# Fitting an antibody Fv to biotin carboxyl carrier protein

A proline flanked by two glycines marked the loop at the heart of this site. The target was the biotin carboxyl carrier protein of bacterial acetyl-CoA carboxylase, and the binder was an antibody Fv. All structures and binding effects described here were computed, not measured.

Target sequence: MKEEDLLKKLVQFMKEEGLLELEIRRWGRHIRIVRGHTKPSPTTPREEEPQELPRTEDNLYTIKAPMVGMFYRAPGPGAEPFVREGDRVRVGQTVCIIEAMKIMNEIESEVDGTIVEVLAENAQPVEYGQELFLVRLD

Starting Fv: VH: QVQLVQSGAEVKKPGASVKVSCKASGYTYTKYYVNWMRQAPGQGLEWMGWIESRSGEAKYADKFQGRVTFTLDTSISTAYMELSRLRSDDTAVYYCARVSEDNIAEIYWGQGTLVTVSS VL: DVVMTQSPLSLPVTLGQPASISCRSSQSLPDKLAEKNFHWYLQKPGQSPQLLIYKASNRASGVPDRFSGSGSGTDFTLKISRVEAEDVGVYYCMQIPQMRWTFGQGTKLEIK

In silico complex, binder last:
């Protein structure tokens, strides 16, 4: 499939699902699509809310779904999950797969830390922005 | 003890369909995949696809896409594989295998079902 | 598509002697996944396949310690330190790239 044809399909998918941002990272390829003419100011706090506050904060970070699709915890049936609760993760480490439109998208950790909880269910659909993993930062 | 029992051997004519069942007993996991394989006479194992227990999501090998359907009735712990538009080269022993999502070493195979396709 | 290539395809062995089977995948899985989803199966004559080694080096329940697995990246090896009569059968390597099971061609182990 030509790259142009892939992009058109992804934009159409975003329109049909009401998505404002889609990001796909595959080995050797990184595609990010943002709909609209302007994004909210960088100074506006994200709606996904920073979690760090008061002395009781655990330095928690939530890895969220960058797209709608089917969530898989492992490379396949009979394979070890990419991560389990209690595992260390590093920036760039694959933590799950989200399959969208027959494309297996490896989702990488954006942080170094320890997986506190796996928030999504294997082989279940996830929505854009749905929380996938709770990570305690180093 | 866990046991997977498949339905009995079948003889079919080209163009027909076959439906193989795979019933588990003693299997306590609720999150699992059922994989289907086949093995033509004198040949190696060939993967056909899988179905996931909770979502009902299925994946099919490209070779079988459009001809095979997997279903699962969790209430009787039975998986089904239906292969349509049979050809003579579909003659094989068909296997089911269950693998737990929680423990990948917990994998069990059915005894196999011989499907013979001849005119 | 990933292809798993076994060598040898036929392996006659004298009882009590060591045996070695190699398996090469046509591409490495990313992020150290190759070992985590690489397995060995044994199909004894007249039987269904059975899990022998999982995650490249872990023996399945009931598997004697004369069986060992090793390897990383694209190259994996199964070893039997001393072959016994019950070890006869066809050995398959298997990997799970992109949610799909992929088997090697099989290695038929026979007592000569």
């Amino acid at each position: 499939m030509k790259e142009e044809d892939l992009l058109k399909k992804l934009v159409q998918f975003m329109k049909e699902e009401g998505l404002l941002e889609l990001e796909i990272r595959r080995w050797g390829r990184h595609i990010r699509i943002v709909r609209g003419h302007t994004k909210p100011s960088p100074t506006t706090p994200r709606e996904e809310e920073p979690q760090e506050l008061p002395r009781t904060e655990d330095n928690l970070y939530t890895i969220k779904a960058p797209m709608v699709g089917m969530f898989y915890r492992a490379p396949g049936p009979g394979a070890e999950p990419f991560v389990r609760e209690g595992d260390r993760v590093r920036v760039g480490q694959t933590v799950c797969i989200i399959e969208a439109m027959k494309i297996m998208n490896e989702i990488e950790s954006e942080v170094d830390g320890t997986i506190v909880e796996v928030l999504a269910e294997n082989a279940q659909p996830v929505e854009y922005g749905q929380e996938l993993f709770l990570v305690r930062l180093d | 003890q866990v046991q997977l029992v498949q339905s009995g051997a079948e003889v079919k004519k080209p163009g027909a369909s076959v439906k193989v069942s795979c019933k588990a007993s003693g299997y306590t996991y609720t999150k699992y995949y059922v994989n289907w394989m086949r093995q033509a006479p004198g040949q190696g194992l060939e993967w056909m696809g899988w179905i996931e227990s909770r979502s009902g999501e299925a994946k099919y090998a490209d070779k079988f896409q459009g001809r095979v359907t997997f279903t699962l009735d969790t209430s009787i712990s039975t998986a089904y594989m239906e292969l349509s538009r049979l050809r003579s080269d579909d003659t094989a022993v068909y296997y089911c295998a269950r693998v737990s999502e929680d423990n990948i070493a917990e994998i069990y195979w059915g005894q196999g079902t011989l499907v013979t396709v001849s005119s | 598509d990933v292809v798993m290539t076994q060598s040898p395809l036929s392996l006659p062995v004298t009882l009590g002697q060591p045996a070695s089977i190699s398996c090469r995948s046509s591409q490495s899985l990313p992020d150290k996944l190759a070992e985590k989803n690489f397995h060995w199966y044994l199909q004894k004559p007249g039987q269904s396949p059975q899990l022998l080694i999982y995650k490249a080096s872990n023996r399945a329940s009931g598997v004697p310690d004369r069986f060992s697995g090793s390897g990383s990246g694209t190259d994996f090896t199964l070893k039997i330190s001393r072959v016994e009569a019950e070890d006869v059968g066809v050995y398959y390597c298997m990997q799970i790239p992109q949610m799909r099971w992929t088997f090697g061609q099989g290695t038929k182990l026979e007592i000569k």

Numbering is sequential along each chain and follows no antibody scheme. Binder residues are labelled heavy or light, and unlabelled ones, such as that proline, P77, belong to the target. Each trial was compared with the template, the best design up to that point.

## Trial 1: heavy Y to N at position 33

Substituting heavy Y to N at position 33 made the modelled interaction much weaker. The tyrosine had rested against P77 and hydrogen-bonded to N122. The variant could not be placed reliably, but asparagine was probably too short to serve both partners.

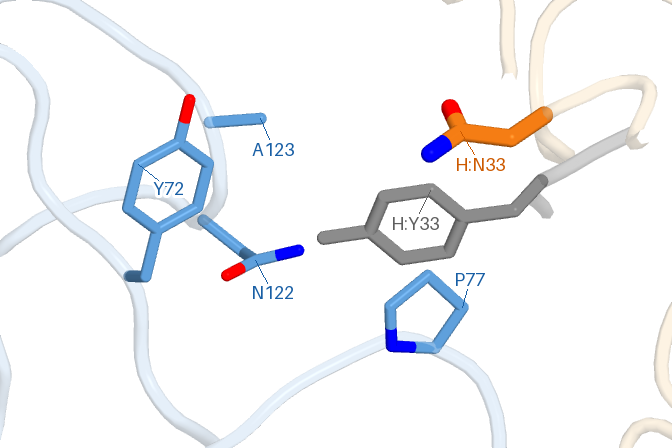
Heavy Y to N at position 33, overlaid on the earlier pose, with the old side chain gray, the new one orange, and target Y72, P77 and N122 blue. In every panel, a dashed line is a polar contact in that particular model; the text goes by what most predictions agree on, which may be fewer bonds.

## Trial 2: heavy V to I at position 99

With heavy V to I at position 99, the modelled interaction weakened. Valine had touched P77 and G78, whereas isoleucine kept only G78. A larger side chain losing contact suggested a space too tight for the extra carbon.

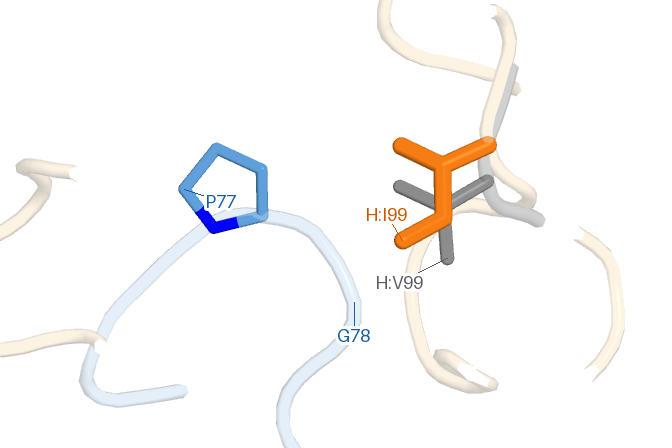
Heavy V to I at position 99, beside target P77 and G78.

## Trial 3: heavy R to K at position 54, I to V at position 104

Pairing heavy R to K at position 54 with heavy I to V at position 104 left the modelled interaction about the same. Lysine preserved the salt bridge to E121. Valine settled against G78, A79 and E80, where isoleucine had only grazed G78, but the pair brought no net benefit and was dropped.

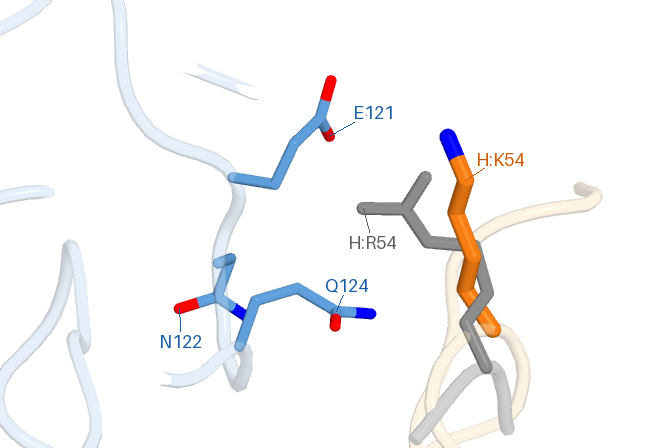
Heavy R to K at position 54, near target E121, N122 and Q124.

## Trial 4: light K to P at position 55

The modelled interaction became much stronger with light K to P at position 55, which entered the template. Lysine had formed a salt bridge with E80, while proline only brushed G78 to E80.

Nearby, light K36 gained a backbone hydrogen bond with E80, light N37 met P75, and light H39 met G78. Heavy S55 lost its bond to A123, and heavy V99 its contact with G78. The compact proline may have let the light chain sit closer to the loop, outweighing these losses.

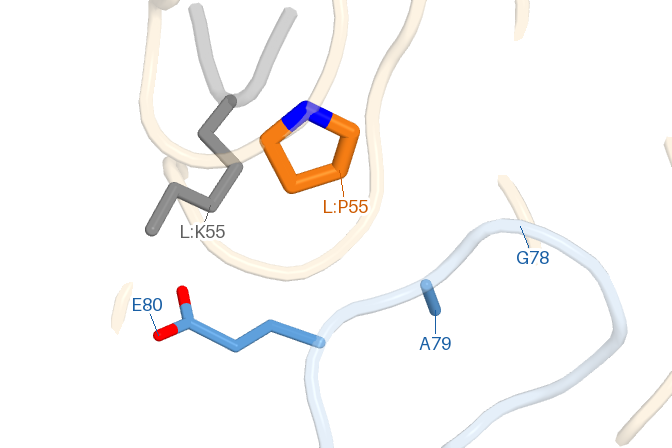
Light K to P at position 55, beside target G78, A79 and E80.

## Trial 5: heavy V to L at position 99

Heavy V to L at position 99 sharply weakened the modelled interaction. Valine had lain against P77, and leucine yielded no trustworthy arrangement of the complex. As with isoleucine, crowding was a plausible cause.

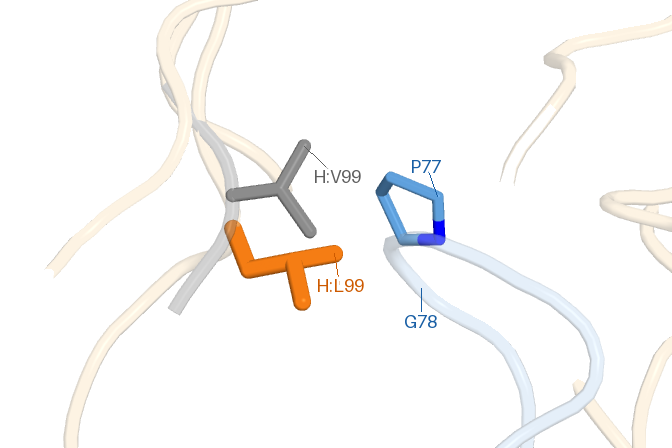
Heavy V to L at position 99, overlaid on the earlier pose with target P77 and G78.

## Trial 6: light P to T at position 55, M to L at position 99

Together, light P to T at position 55 and light M to L at position 99 gave a much weaker modelled interaction. Threonine leaned on E80, and light H39 lost G78. Leucine kept Y72, M104 and the backbone bond to P75, but lacked methionine's contacts with G76 and I97. Either losing the proline or losing methionine's flexible reach could have been responsible.

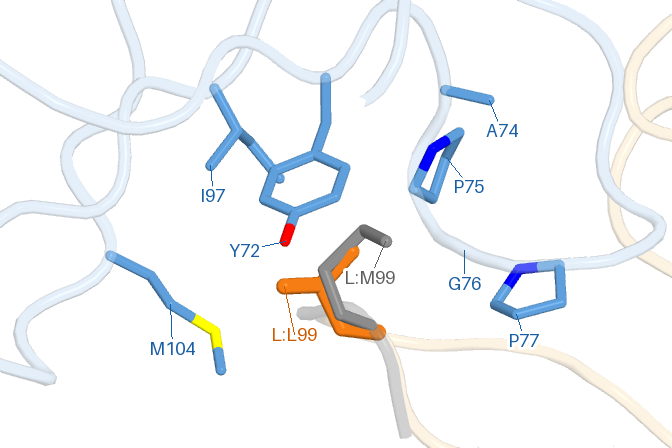
Light M to L at position 99, among target Y72, P75, G76, I97 and M104.

## Trial 7: heavy E to Y at position 52, S to R at position 55

Heavy E to Y at position 52 and heavy S to R at position 55 strengthened the modelled interaction, and both were carried forward. Tyrosine kept glutamate's contact with A123 and added N122. Serine had scarcely reached the target, but arginine formed a salt bridge with E121, bonded to the backbone of N122 and A123, and lay against Q124. Its long, positive side chain seemed well suited to this acidic patch, although neither substitution was tested alone.

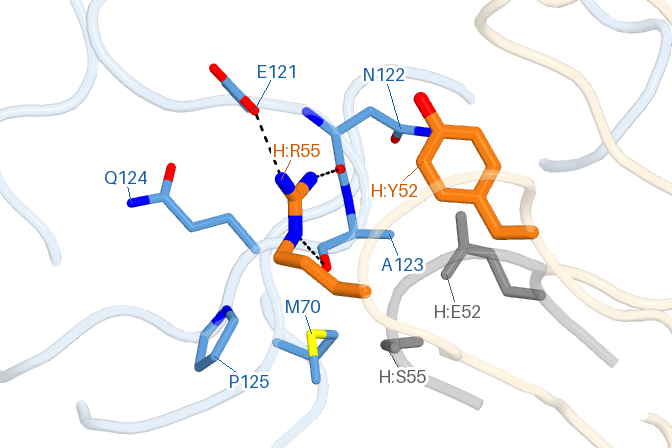
Heavy E to Y at position 52 and S to R at position 55, near target E121 through P125.

## Trial 8: heavy Y to L at position 52, E to Y at position 101

After heavy Y to L at position 52 and heavy E to Y at position 101, the modelled interaction was far weaker. Leucine held A123 but lost N122. The new tyrosine touched both, without glutamate's hydrogen bond to N122. Heavy R55 also lost its salt bridge and backbone bonds, and a new pairing of heavy K31 with E121 apparently could not replace that polar network.

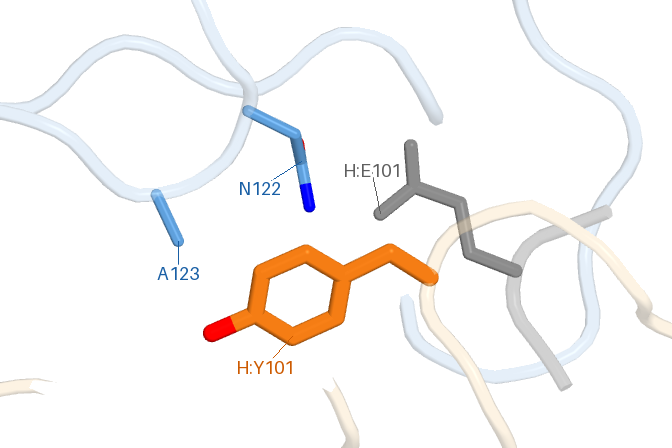
Heavy E to Y at position 101, beside target N122 and A123.

## Trial 9: heavy R to K at position 55, light H to Y at position 39

Combining heavy R to K at position 55 with light H to Y at position 39 greatly weakened the modelled interaction. Lysine retained E121 and Q124 but not the backbone bonds to N122 and A123. Tyrosine, like histidine, bonded to the G78 backbone. Arginine's forked tip may have offered more than charge, though the bulkier tyrosine could also have hurt, since light-chain contacts with P75 and F82 disappeared.

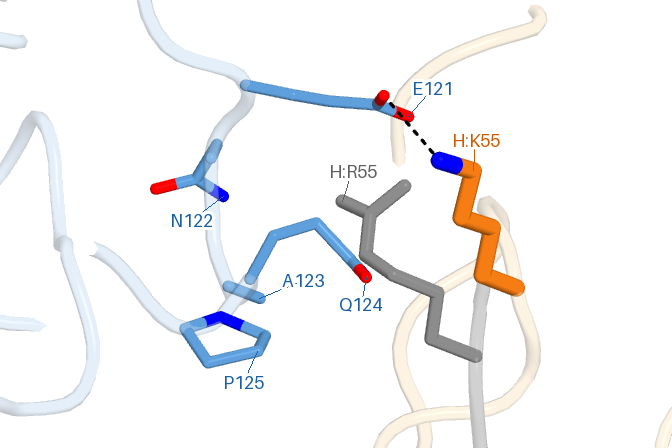
Heavy R to K at position 55, near target E121 through P125.

## Trial 10: heavy Y to V at position 52, E to I at position 57

Heavy Y to V at position 52 with heavy E to I at position 57 made little difference to the modelled interaction, so the template stood. Valine lost N122 and only skimmed A123. Isoleucine kept M70 and A123, giving up a hydrogen bond to Y72 but removing a negative charge near E99. Gains and losses may have cancelled, although a shift in the pose blurred the comparison.

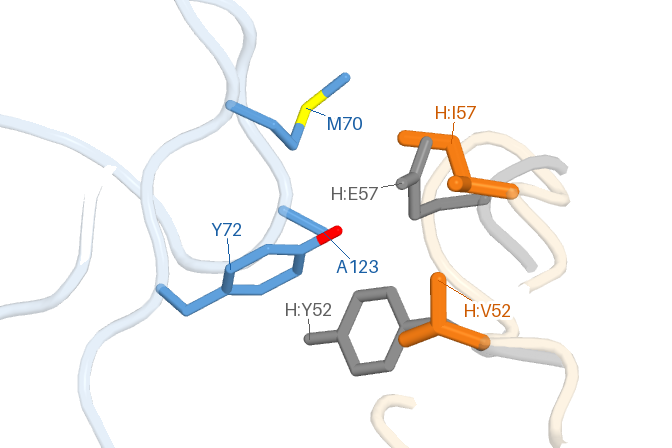
Heavy Y to V at position 52 and E to I at position 57, with the old binder overlaid on the new pose near target M70, Y72 and A123.

## Trial 11: heavy V to Y at position 99, light D to Q at position 31

Heavy V to Y at position 99 plus light D to Q at position 31 left the modelled interaction much weaker. Valine had lightly touched P77 and G78 in this template, and tyrosine grazed only G78. Glutamine lost aspartate's contact with F82, and light N37 lost a bond to the E80 backbone. The result fitted a size limit at heavy position 99 without isolating it.

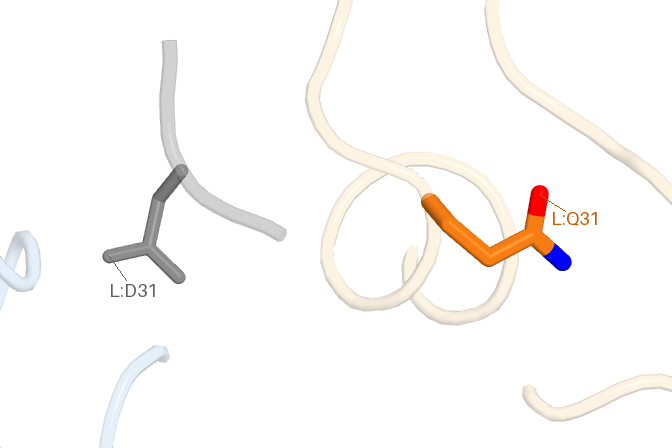
Light D to Q at position 31, with the old binder overlaid on the new pose and no target residue near enough to draw.

## Trial 12: heavy E to Y at position 57, S to R at position 100

With heavy E to Y at position 57 and heavy S to R at position 100, the modelled interaction grew stronger, giving a new template. Tyrosine stayed on M70 and hydrogen-bonded to E99, where glutamate had presented a like charge. Arginine only brushed G78, and serine had made no lasting contact.

Around it, heavy V99 closed onto P77 and G78 and heavy E101 gained a backbone bond with G78, while heavy I104 left A79 and E80. Charge relief, a reseated heavy CDR3 loop, or both could explain the gain.

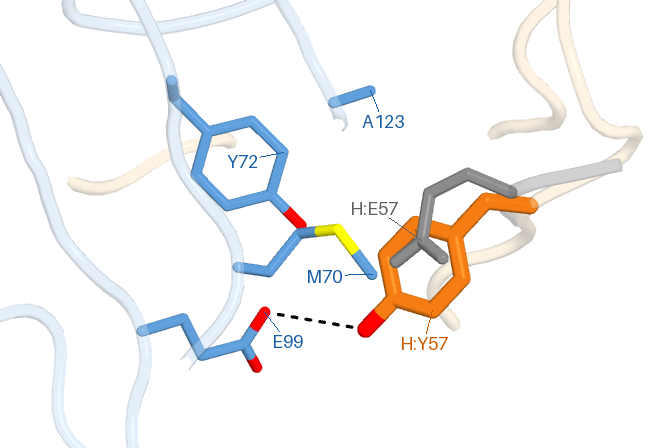
Heavy E to Y at position 57, among target M70, Y72, E99 and A123.

## Trial 13: heavy R to S at position 54, Y to M at position 57

Following heavy R to S at position 54 and heavy Y to M at position 57, the modelled interaction held steady, and neither was kept. Serine gave up the salt bridge to E121, perhaps tolerable because heavy R55 also paired with it. Methionine retained M70 without bonding to E99, suggesting that this bond was dispensable.

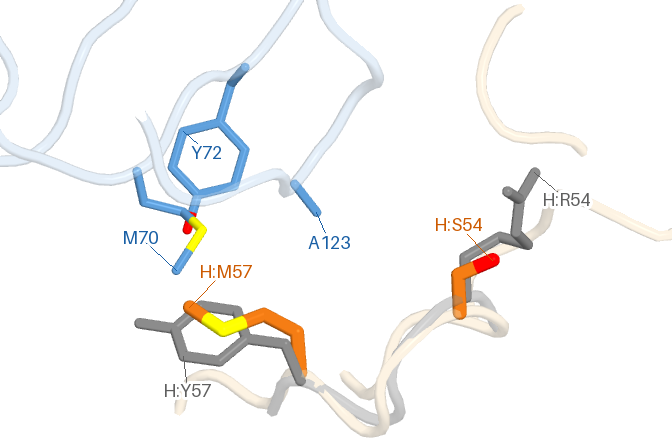
Heavy R to S at position 54 and Y to M at position 57, with the old binder overlaid on the new pose near target M70, Y72 and A123.

## Trial 14: light P to V at position 97, Q to G at position 98

Light P to V at position 97 and light Q to G at position 98 hardly altered the modelled interaction and were set aside. Valine skimmed P75 as proline had. Glycine lost M104 but kept the backbone bond to P75, which needed no side chain.

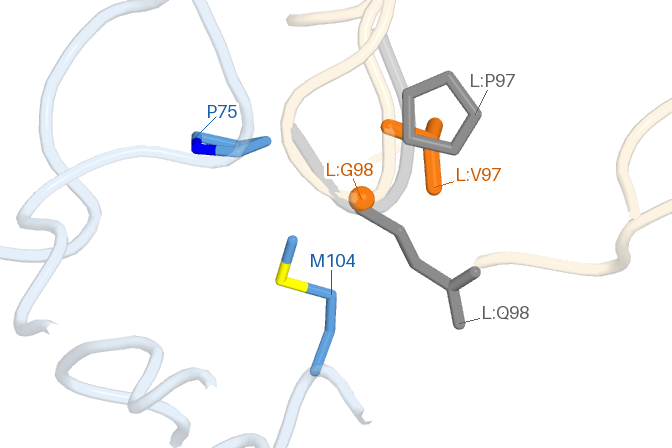
Light P to V at position 97 and Q to G at position 98, beside target P75 and M104.

## Trial 15: light Q to D at position 98

Light Q to D at position 98 left the modelled interaction essentially unchanged, and the template remained. Aspartate kept M104 but lost the backbone bond to P75, the reverse of glycine. Neither contact appeared essential by itself.

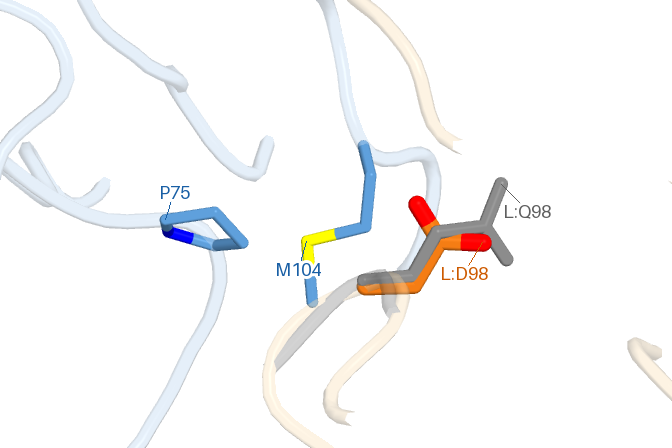
Light Q to D at position 98, with the old binder overlaid on the new pose beside target P75 and M104.

## The final design and what the target favored

The best design came from trial 12, with a much stronger modelled interaction than the starting Fv. Its new residues were light P55 and heavy Y52, R55, Y57 and R100.

Final Fv: VH: QVQLVQSGAEVKKPGASVKVSCKASGYTYTKYYVNWMRQAPGQGLEWMGWIYSRRGYAKYADKFQGRVTFTLDTSISTAYMELSRLRSDDTAVYYCARVREDNIAEIYWGQGTLVTVSS VL: DVVMTQSPLSLPVTLGQPASISCRSSQSLPDKLAEKNFHWYLQKPGQSPQLLIYPASNRASGVPDRFSGSGSGTDFTLKISRVEAEDVGVYYCMQIPQMRWTFGQGTKLEIK

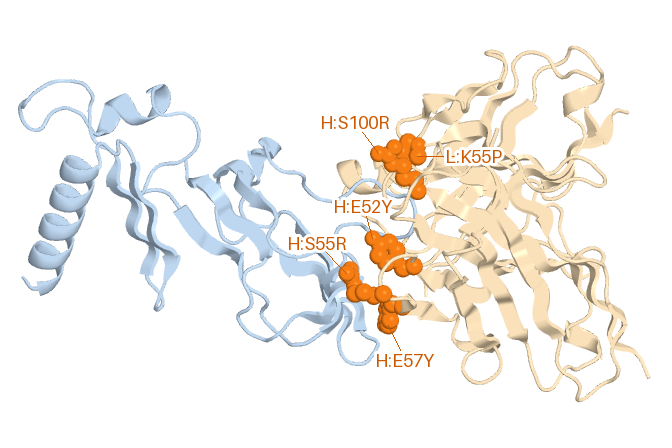
The whole final complex, with the target pale blue, the binder pale orange, and side chains that differ from the start as orange spheres.

The predictions favored a close fit around the loop from P75 to A79. Heavy Y33, heavy W50, light I96 and light W101 surrounded P77 with aromatic and nonpolar surfaces, while light M99 reached Y72, G76 and M104. Backbone hydrogen bonds held P75 and G78. Valine was the best residue tried at heavy position 99, and proline outdid a salt-bridging lysine at light position 55.

Beside the loop, the predictions favored arginine at heavy position 55 for E121 and the adjacent backbone, hydrogen-bonding partners for N122 at heavy positions 33 and 101, and an uncharged heavy position 57 near M70 and E99, though most of this evidence came from paired substitutions. Heavy position 54 and light positions 97 and 98 appeared tolerant. The predictions argued against shrinking heavy Y33, enlarging heavy V99, or disrupting the hydrogen bonds around N122.